Sequence edits to a minibinder against ribosomal protein S13

The target is 30S ribosomal protein S13, a component of the small subunit of the bacterial ribosome. The site consists of helices and a connecting loop, with nonpolar side chains lying among glutamates. Nothing here rests on measurement; every structure and effect is predicted.

Target sequence: MEEKNLPPTRTPEQRREAMAKAIHTRRERAAFKAACKAGNIPPETAIEAPIAARLRVEEFARSFPGIGPVTAQKIVEACHVRDGRRVSSLGYMQGPRLVDAIKGCMTTKEDGQ

Starting sequence of the 94-residue binder: SDKKFKKKLAKFFKKVAKENPSVKKLLSGPPIESLSVMLAIPLAVVREVAKHSPKKAKKYAKKLEKIAKAGASKESKKEVKAVLKKIKKVAASQ

At the start, binder helix 3 lies against the target between E28 and I51, helix 2 meets the target loop at N40 and P42, and helix 5 rests on target E48 and P50. Each step edits the incumbent, the best design so far.

Step 1 is K86I in helix 5, where the lysine lies against target E48 and hydrogen bonds to its backbone. Should the binder carry K86I, its predicted affinity holds about steady, and the incumbent stays. The variant cannot be placed reliably, so contacts offer no explanation.

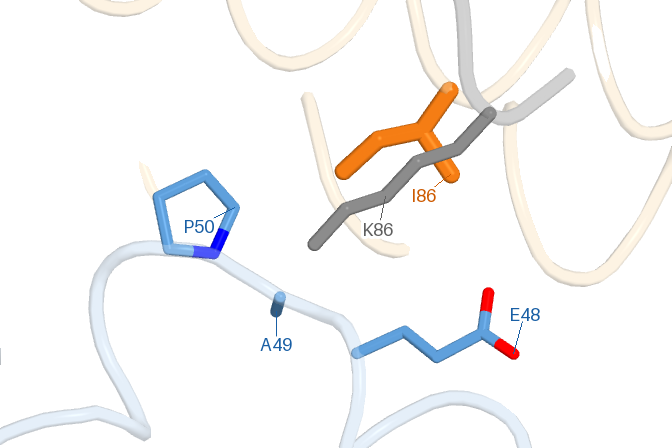
Binder edit K86I beside target E48, A49 and P50, with the old side chain gray, the new one orange and target residues blue. These views use one predicted model apiece and draw its polar contacts as dashes; some don't hold up in repeat predictions, and the text doesn't count them.

Step 2 is R47K/P54A. Binder R47, in helix 3, hydrogen bonds to target T45 and forms a salt bridge with E48; binder P54, in helix 4, has no persistent contact. If the binder undergoes these edits, the complex is expected to form about as readily, and neither is kept. K47 retains the salt bridge without the hydrogen bond, suggesting that either positive side chain serves.

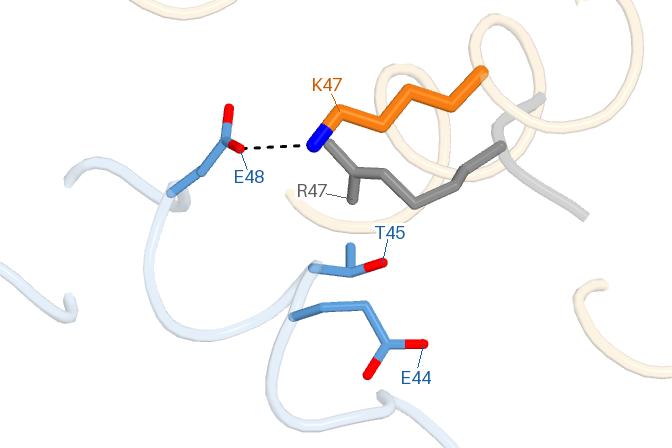
Binder edit R47K beside target E44, T45 and E48.

Step 3 is L26F in helix 2, where the leucine rests on target P42 and its backbone hydrogen bonds to target N40. Compared with the incumbent, L26F produces tighter predicted binding and is adopted. F26 still covers P42, although the backbone bond is not seen in this model. Aromatic rings often stack well on proline, which may explain the gain.

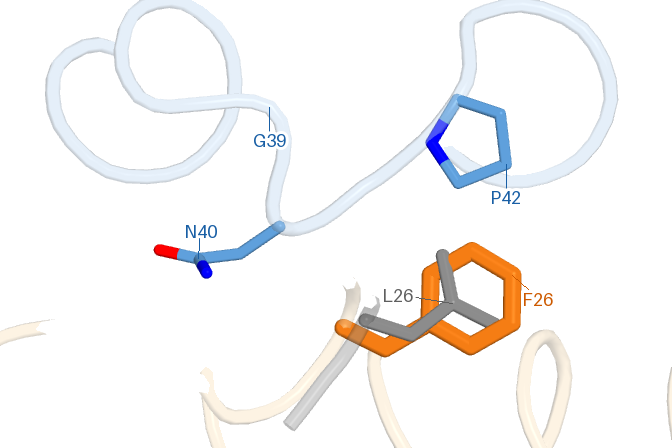
Binder edit L26F beside target G39, N40 and P42.

Step 4, K86R, replaces the lysine that contacts target E48 and its backbone. Per the model, K86R leaves affinity essentially unaltered, and it is not kept. R86 forms a salt bridge with E48 in place of the backbone bond, apparently an even exchange.

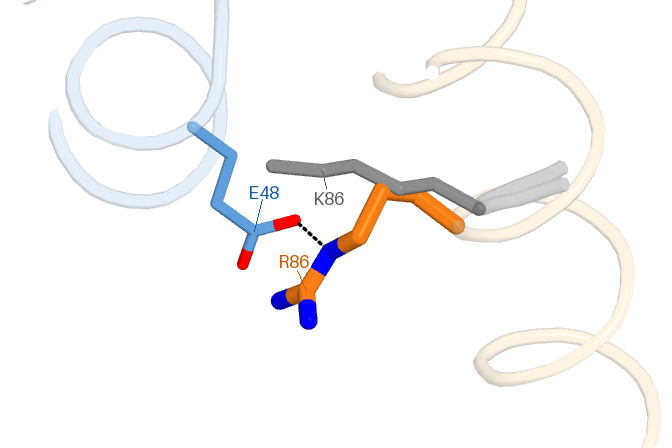
Binder edit K86R beside target E48.

Step 5 is S28K/R47K/K86L. Binder loop residue S28 bonds through its backbone to target N40, while R47 engages target T45 and E48, and K86 target E48. Evaluated together, the edits help predicted binding, and all three carry forward. K28 keeps the backbone bond, K47 pairs with E48 and hydrogen bonds to the backbone of target E44, and L86 lies against E48. Since R47K brought no gain in step 2, the other edits or the combination may be responsible, but none is isolated.

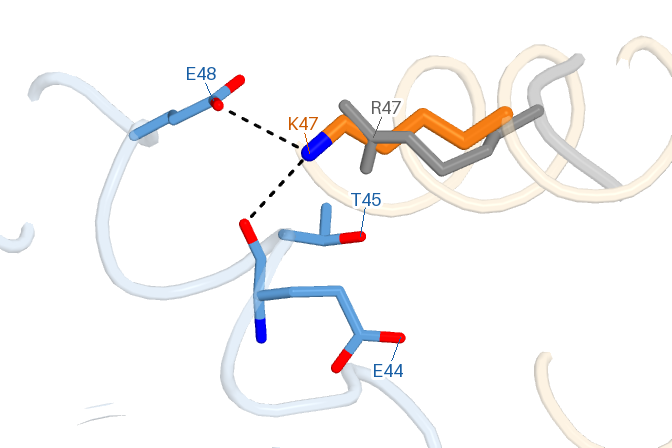
Binder edit R47K with target E44, T45 and E48.

Step 6 is L27S/L43S/E79W. Binder L27 in helix 2 grazes target N40, L43 in helix 3 rests on target T45, and E79 in helix 5 on target P50. Should the binder carry these edits, its predicted affinity falls sharply, and the incumbent stands. No dependable bound structure emerges. Replacing leucines with serines may remove nonpolar packing, and tryptophan may crowd P50.

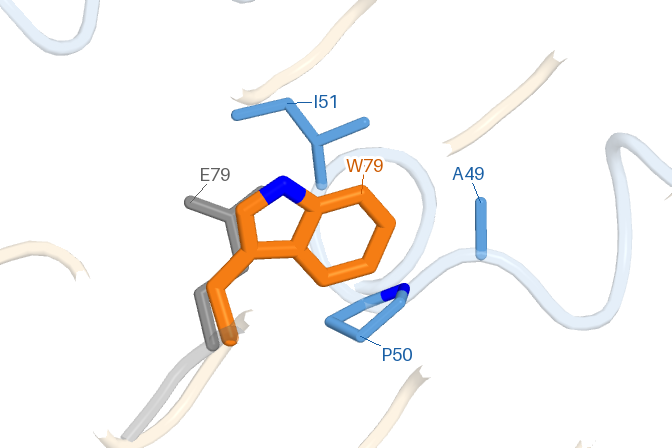
Binder edit E79W, overlaid on the incumbent's pose, beside target A49, P50 and I51.

Step 7 is V37I/K47T, both in helix 3. V37 sits among target A31, F32 and A35, and K47 engages target E44 and E48. If the binder undergoes this pair, the complex is expected to form far less readily, so both are dropped. The variant's placement is uncertain. Threonine cannot form the salt bridge, and isoleucine may overfill the valine's space; either could account for the loss.

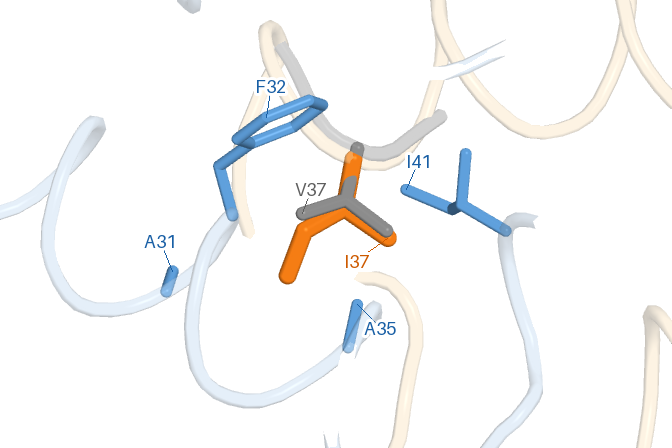
Binder edit V37I, overlaid on the incumbent's pose, beside target A31, F32, A35 and I41.

Step 8 is S34R/E79Y. Binder S34, in the loop before helix 3, hydrogen bonds to target E28, and E79 contacts target P50. Against the incumbent, the pair produces much looser modelled binding and is discarded. Y79 stays on P50. R34 forms a salt bridge with E28 and touches target A31, but also lies against the positive target R27, and the backbone bond from binder L35 to E28 disappears. Repulsion and disturbed hydrogen bonding may outweigh the additions, which include binder K47 meeting target T45, though tyrosine could also contribute.

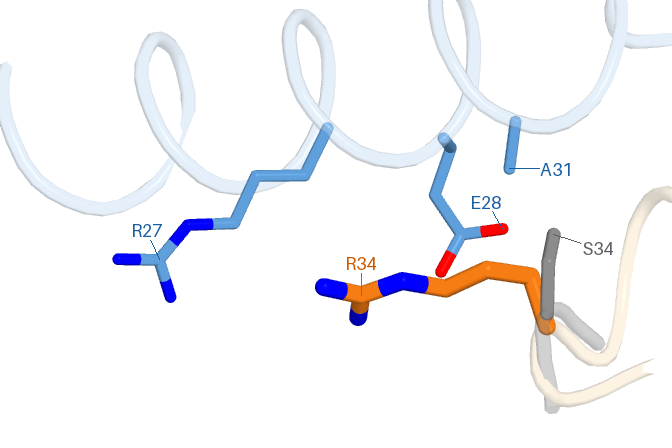
Binder edit S34R beside target R27, E28 and A31.

Step 9 is F26L/K63E/A68G. F26 contacts target N40 and P42, whereas binder K63 and A68, in helix 4, make no lasting contact. Per the model, the set greatly lowers affinity, and it is not kept. L26 has the same partners as F26, so contacts alone do not explain the drop. Undoing step 3 plausibly costs something, and glycine or the charge reversal may destabilize helix 4.

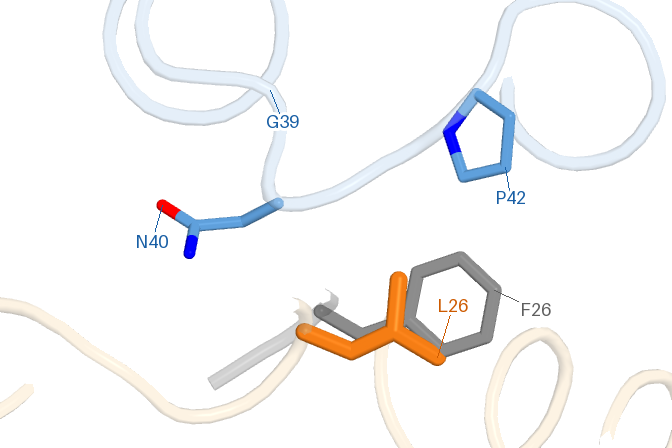
Binder edit F26L beside target G39, N40 and P42.

Step 10 is L27T/L35K/A82F. Binder L27 brushes target N40, the L35 backbone in helix 3 bonds to target E28, and A82 in helix 5 just reaches target P50. Evaluated as a set, these edits severely hurt predicted binding, and the incumbent remains. The model settles on no clear arrangement. Phenylalanine may be too large beside P50, or the lost leucines may support the binder's fold.

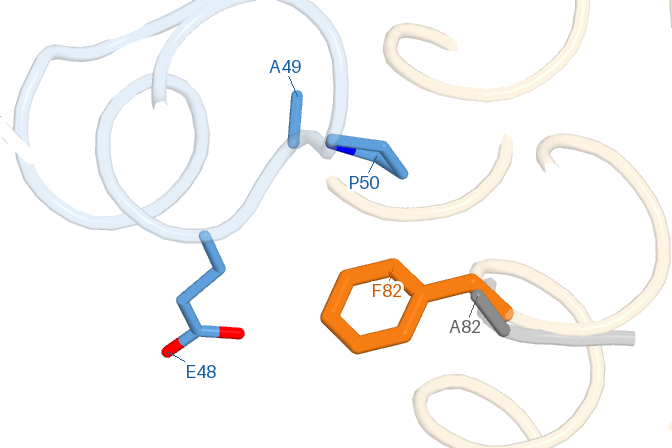
Binder edit A82F beside target E48, A49 and P50.

Step 11 is F26Q/L35G, replacing the ring on target P42 and a residue whose backbone bonds to target E28. Should the binder carry both, its predicted affinity probably falls, and neither is adopted. Q26 only skims target N40, and G35 only skims E28. Binder S34, V37 and A44 lose target E28, A35 and T45, respectively, while binder A40 gains target F32 and K47 gains T45. This suggests that the binder shifts when it loses the ring and helix 3 becomes more flexible.

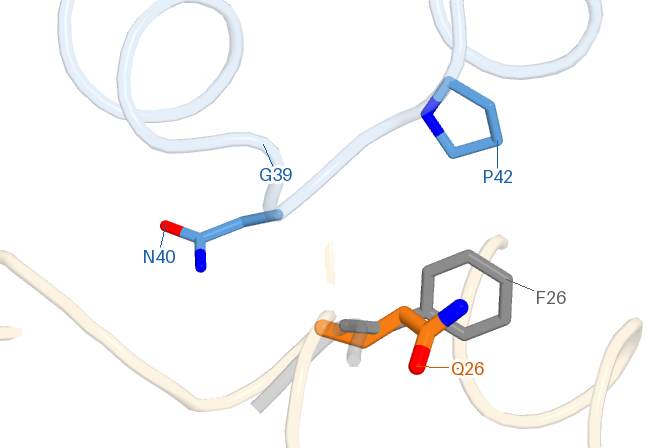
Binder edit F26Q beside target G39, N40 and P42.

Step 12 is F26V/K28A. Both binder residues bond through their backbones to target N40, and F26 also covers target P42. If the binder undergoes these edits, the complex is expected to form much less readily, and the incumbent is retained. The new contacts cannot be assigned reliably. Valine may be too short to cover the proline, although K28A could share the blame.

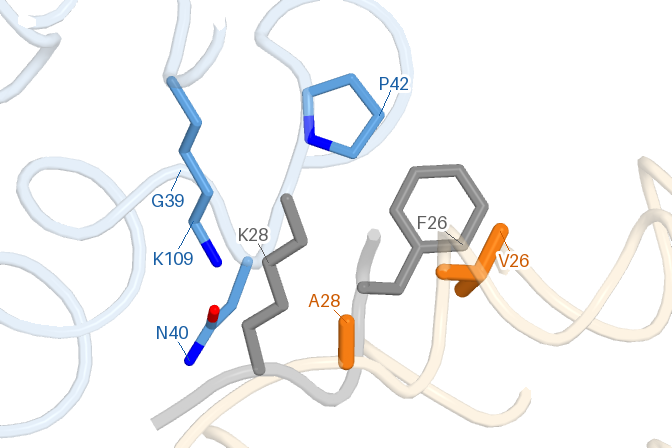
Binder edits F26V/K28A beside target G39, N40, P42 and K109.

Step 13 is S34W/E79Y, changing the serine bonded to target E28 and the glutamate on target P50. Compared with the incumbent, it produces far looser predicted binding and is set aside. No trustworthy pose results. As in step 8, a bulky residue may fit poorly where serine meets E28, but both variants contain E79Y, so the causes cannot be separated.

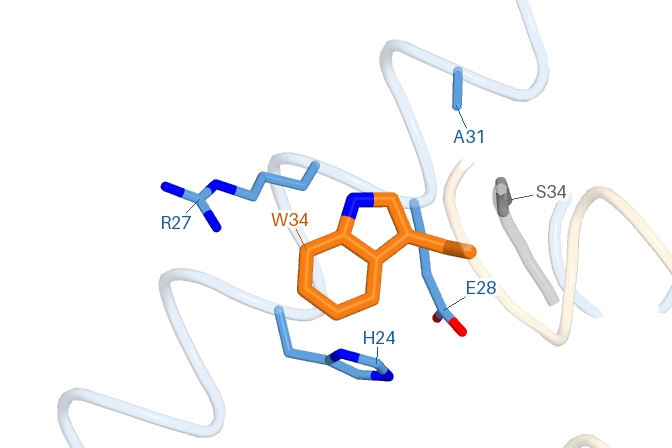
Binder edit S34W beside target H24, R27, E28 and A31.

Step 14 is V45I/S93A, in binder helices 3 and 5; neither residue touches the target consistently. Per the model, the pair greatly boosts affinity, and the variant becomes the incumbent. The new residues also lack steady target contacts, leaving the gain unexplained at the interface. Isoleucine and alanine favor helices more than the residues they replace and may stabilize the bound shape.

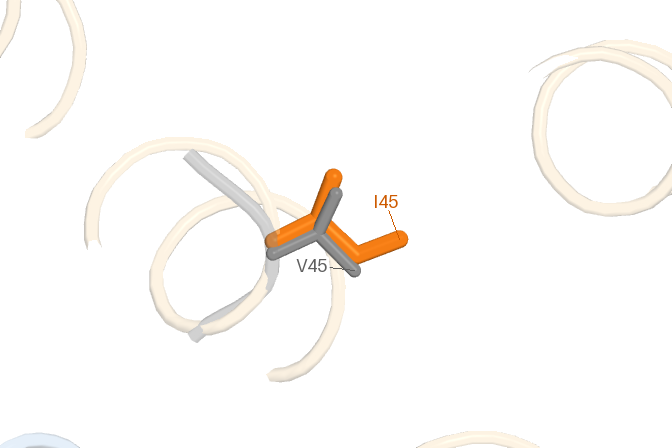
Binder edit V45I, with no target residue near enough to be drawn.

Step 15 is K25N/L35Y/S36Y. Binder K25, in helix 2, forms a salt bridge with target E110. At the start of helix 3, the L35 backbone and the S36 backbone and hydroxyl bond to target E28, and S36 also touches target I51. Evaluated together, the edits badly hurt computed binding and are rejected. N25 loses the salt bridge, and Y35 scarcely reaches E28. Y36 keeps the backbone bond, spreads over target F32, A49, P50 and I51, and bonds to the I51 backbone. However, binder A40 leaves target I41, and binder E79 leaves P50 and lies near the like-charged E28. The added bulk may displace the binder, so broader local contact need not help.

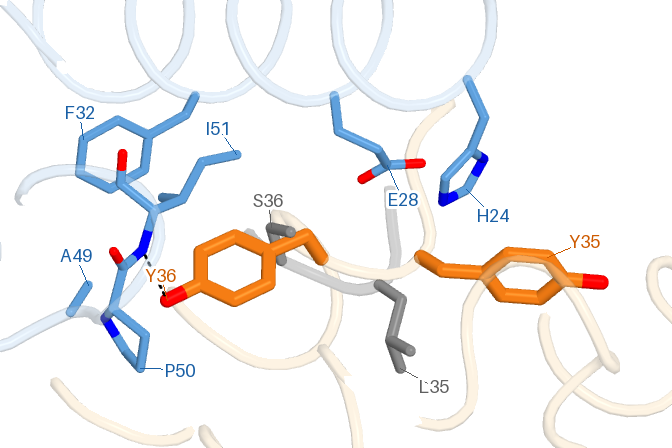
Binder edits L35Y/S36Y beside target H24, E28, F32, A49, P50 and I51.

Step 16 is P42S/A70E, in binder helices 3 and 4, at positions without persistent target contact. Should the binder carry both, its predicted affinity rises, and they are kept. Neither new residue engages the target, but binder A40 gains target F32 while binder I41 loses target N40. Removing a proline may let helix 3 settle differently, although A70E could also contribute.

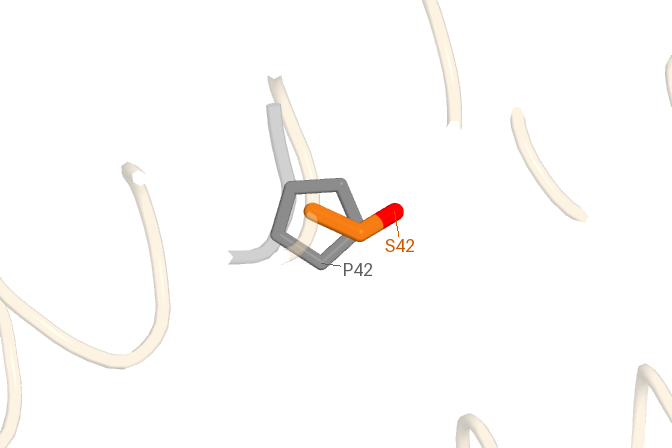
Binder edit P42S, with no target residue near enough to be drawn.

The best design carries L26F/S28K/P42S/V45I/R47K/A70E/K86L/S93A. It is predicted to bind far better than the starting design, and its interface is modelled with confidence.

Final sequence: SDKKFKKKLAKFFKKVAKENPSVKKFLKGPPIESLSVMLAISLAIVKEVAKHSPKKAKKYAKKLEKIAKEGASKESKKEVKAVLKLIKKVAAAQ

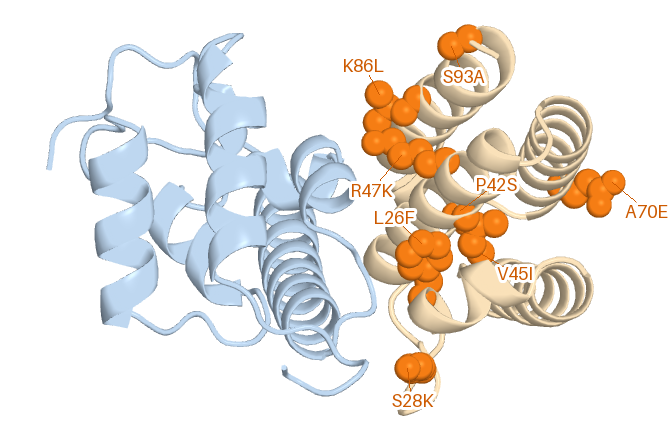
The final complex, with the target pale blue, the binder pale orange and side chains that differ from the start as orange spheres.

The predictions favor an interface built on binder helix 3. At its start, small polar S34 and S36 and the L35 backbone hydrogen bond to target E28. Compact nonpolar V37 and A40 cover the patch around target F32, L43 and A44 rest on target T45, and a positive residue at binder position 47 pairs with target E48. On one flank, aromatic F26 suits target P42, with the F26 and K28 backbones bonding to target N40. On the other, binder E79, A82 and V83 meet target P50, and position 86 accepts either a positive or an aliphatic side chain beside target E48.

The predictions disfavor variants with bulky residues at binder positions 34, 36, 79 or 82, and those that lose the ring at 26, the charge at 47 or the leucines at 27, 35 and 43, though most of this evidence comes from combined edits. They also favor attention to residues outside the interface, where support for the binder's helices may matter as much as direct contact.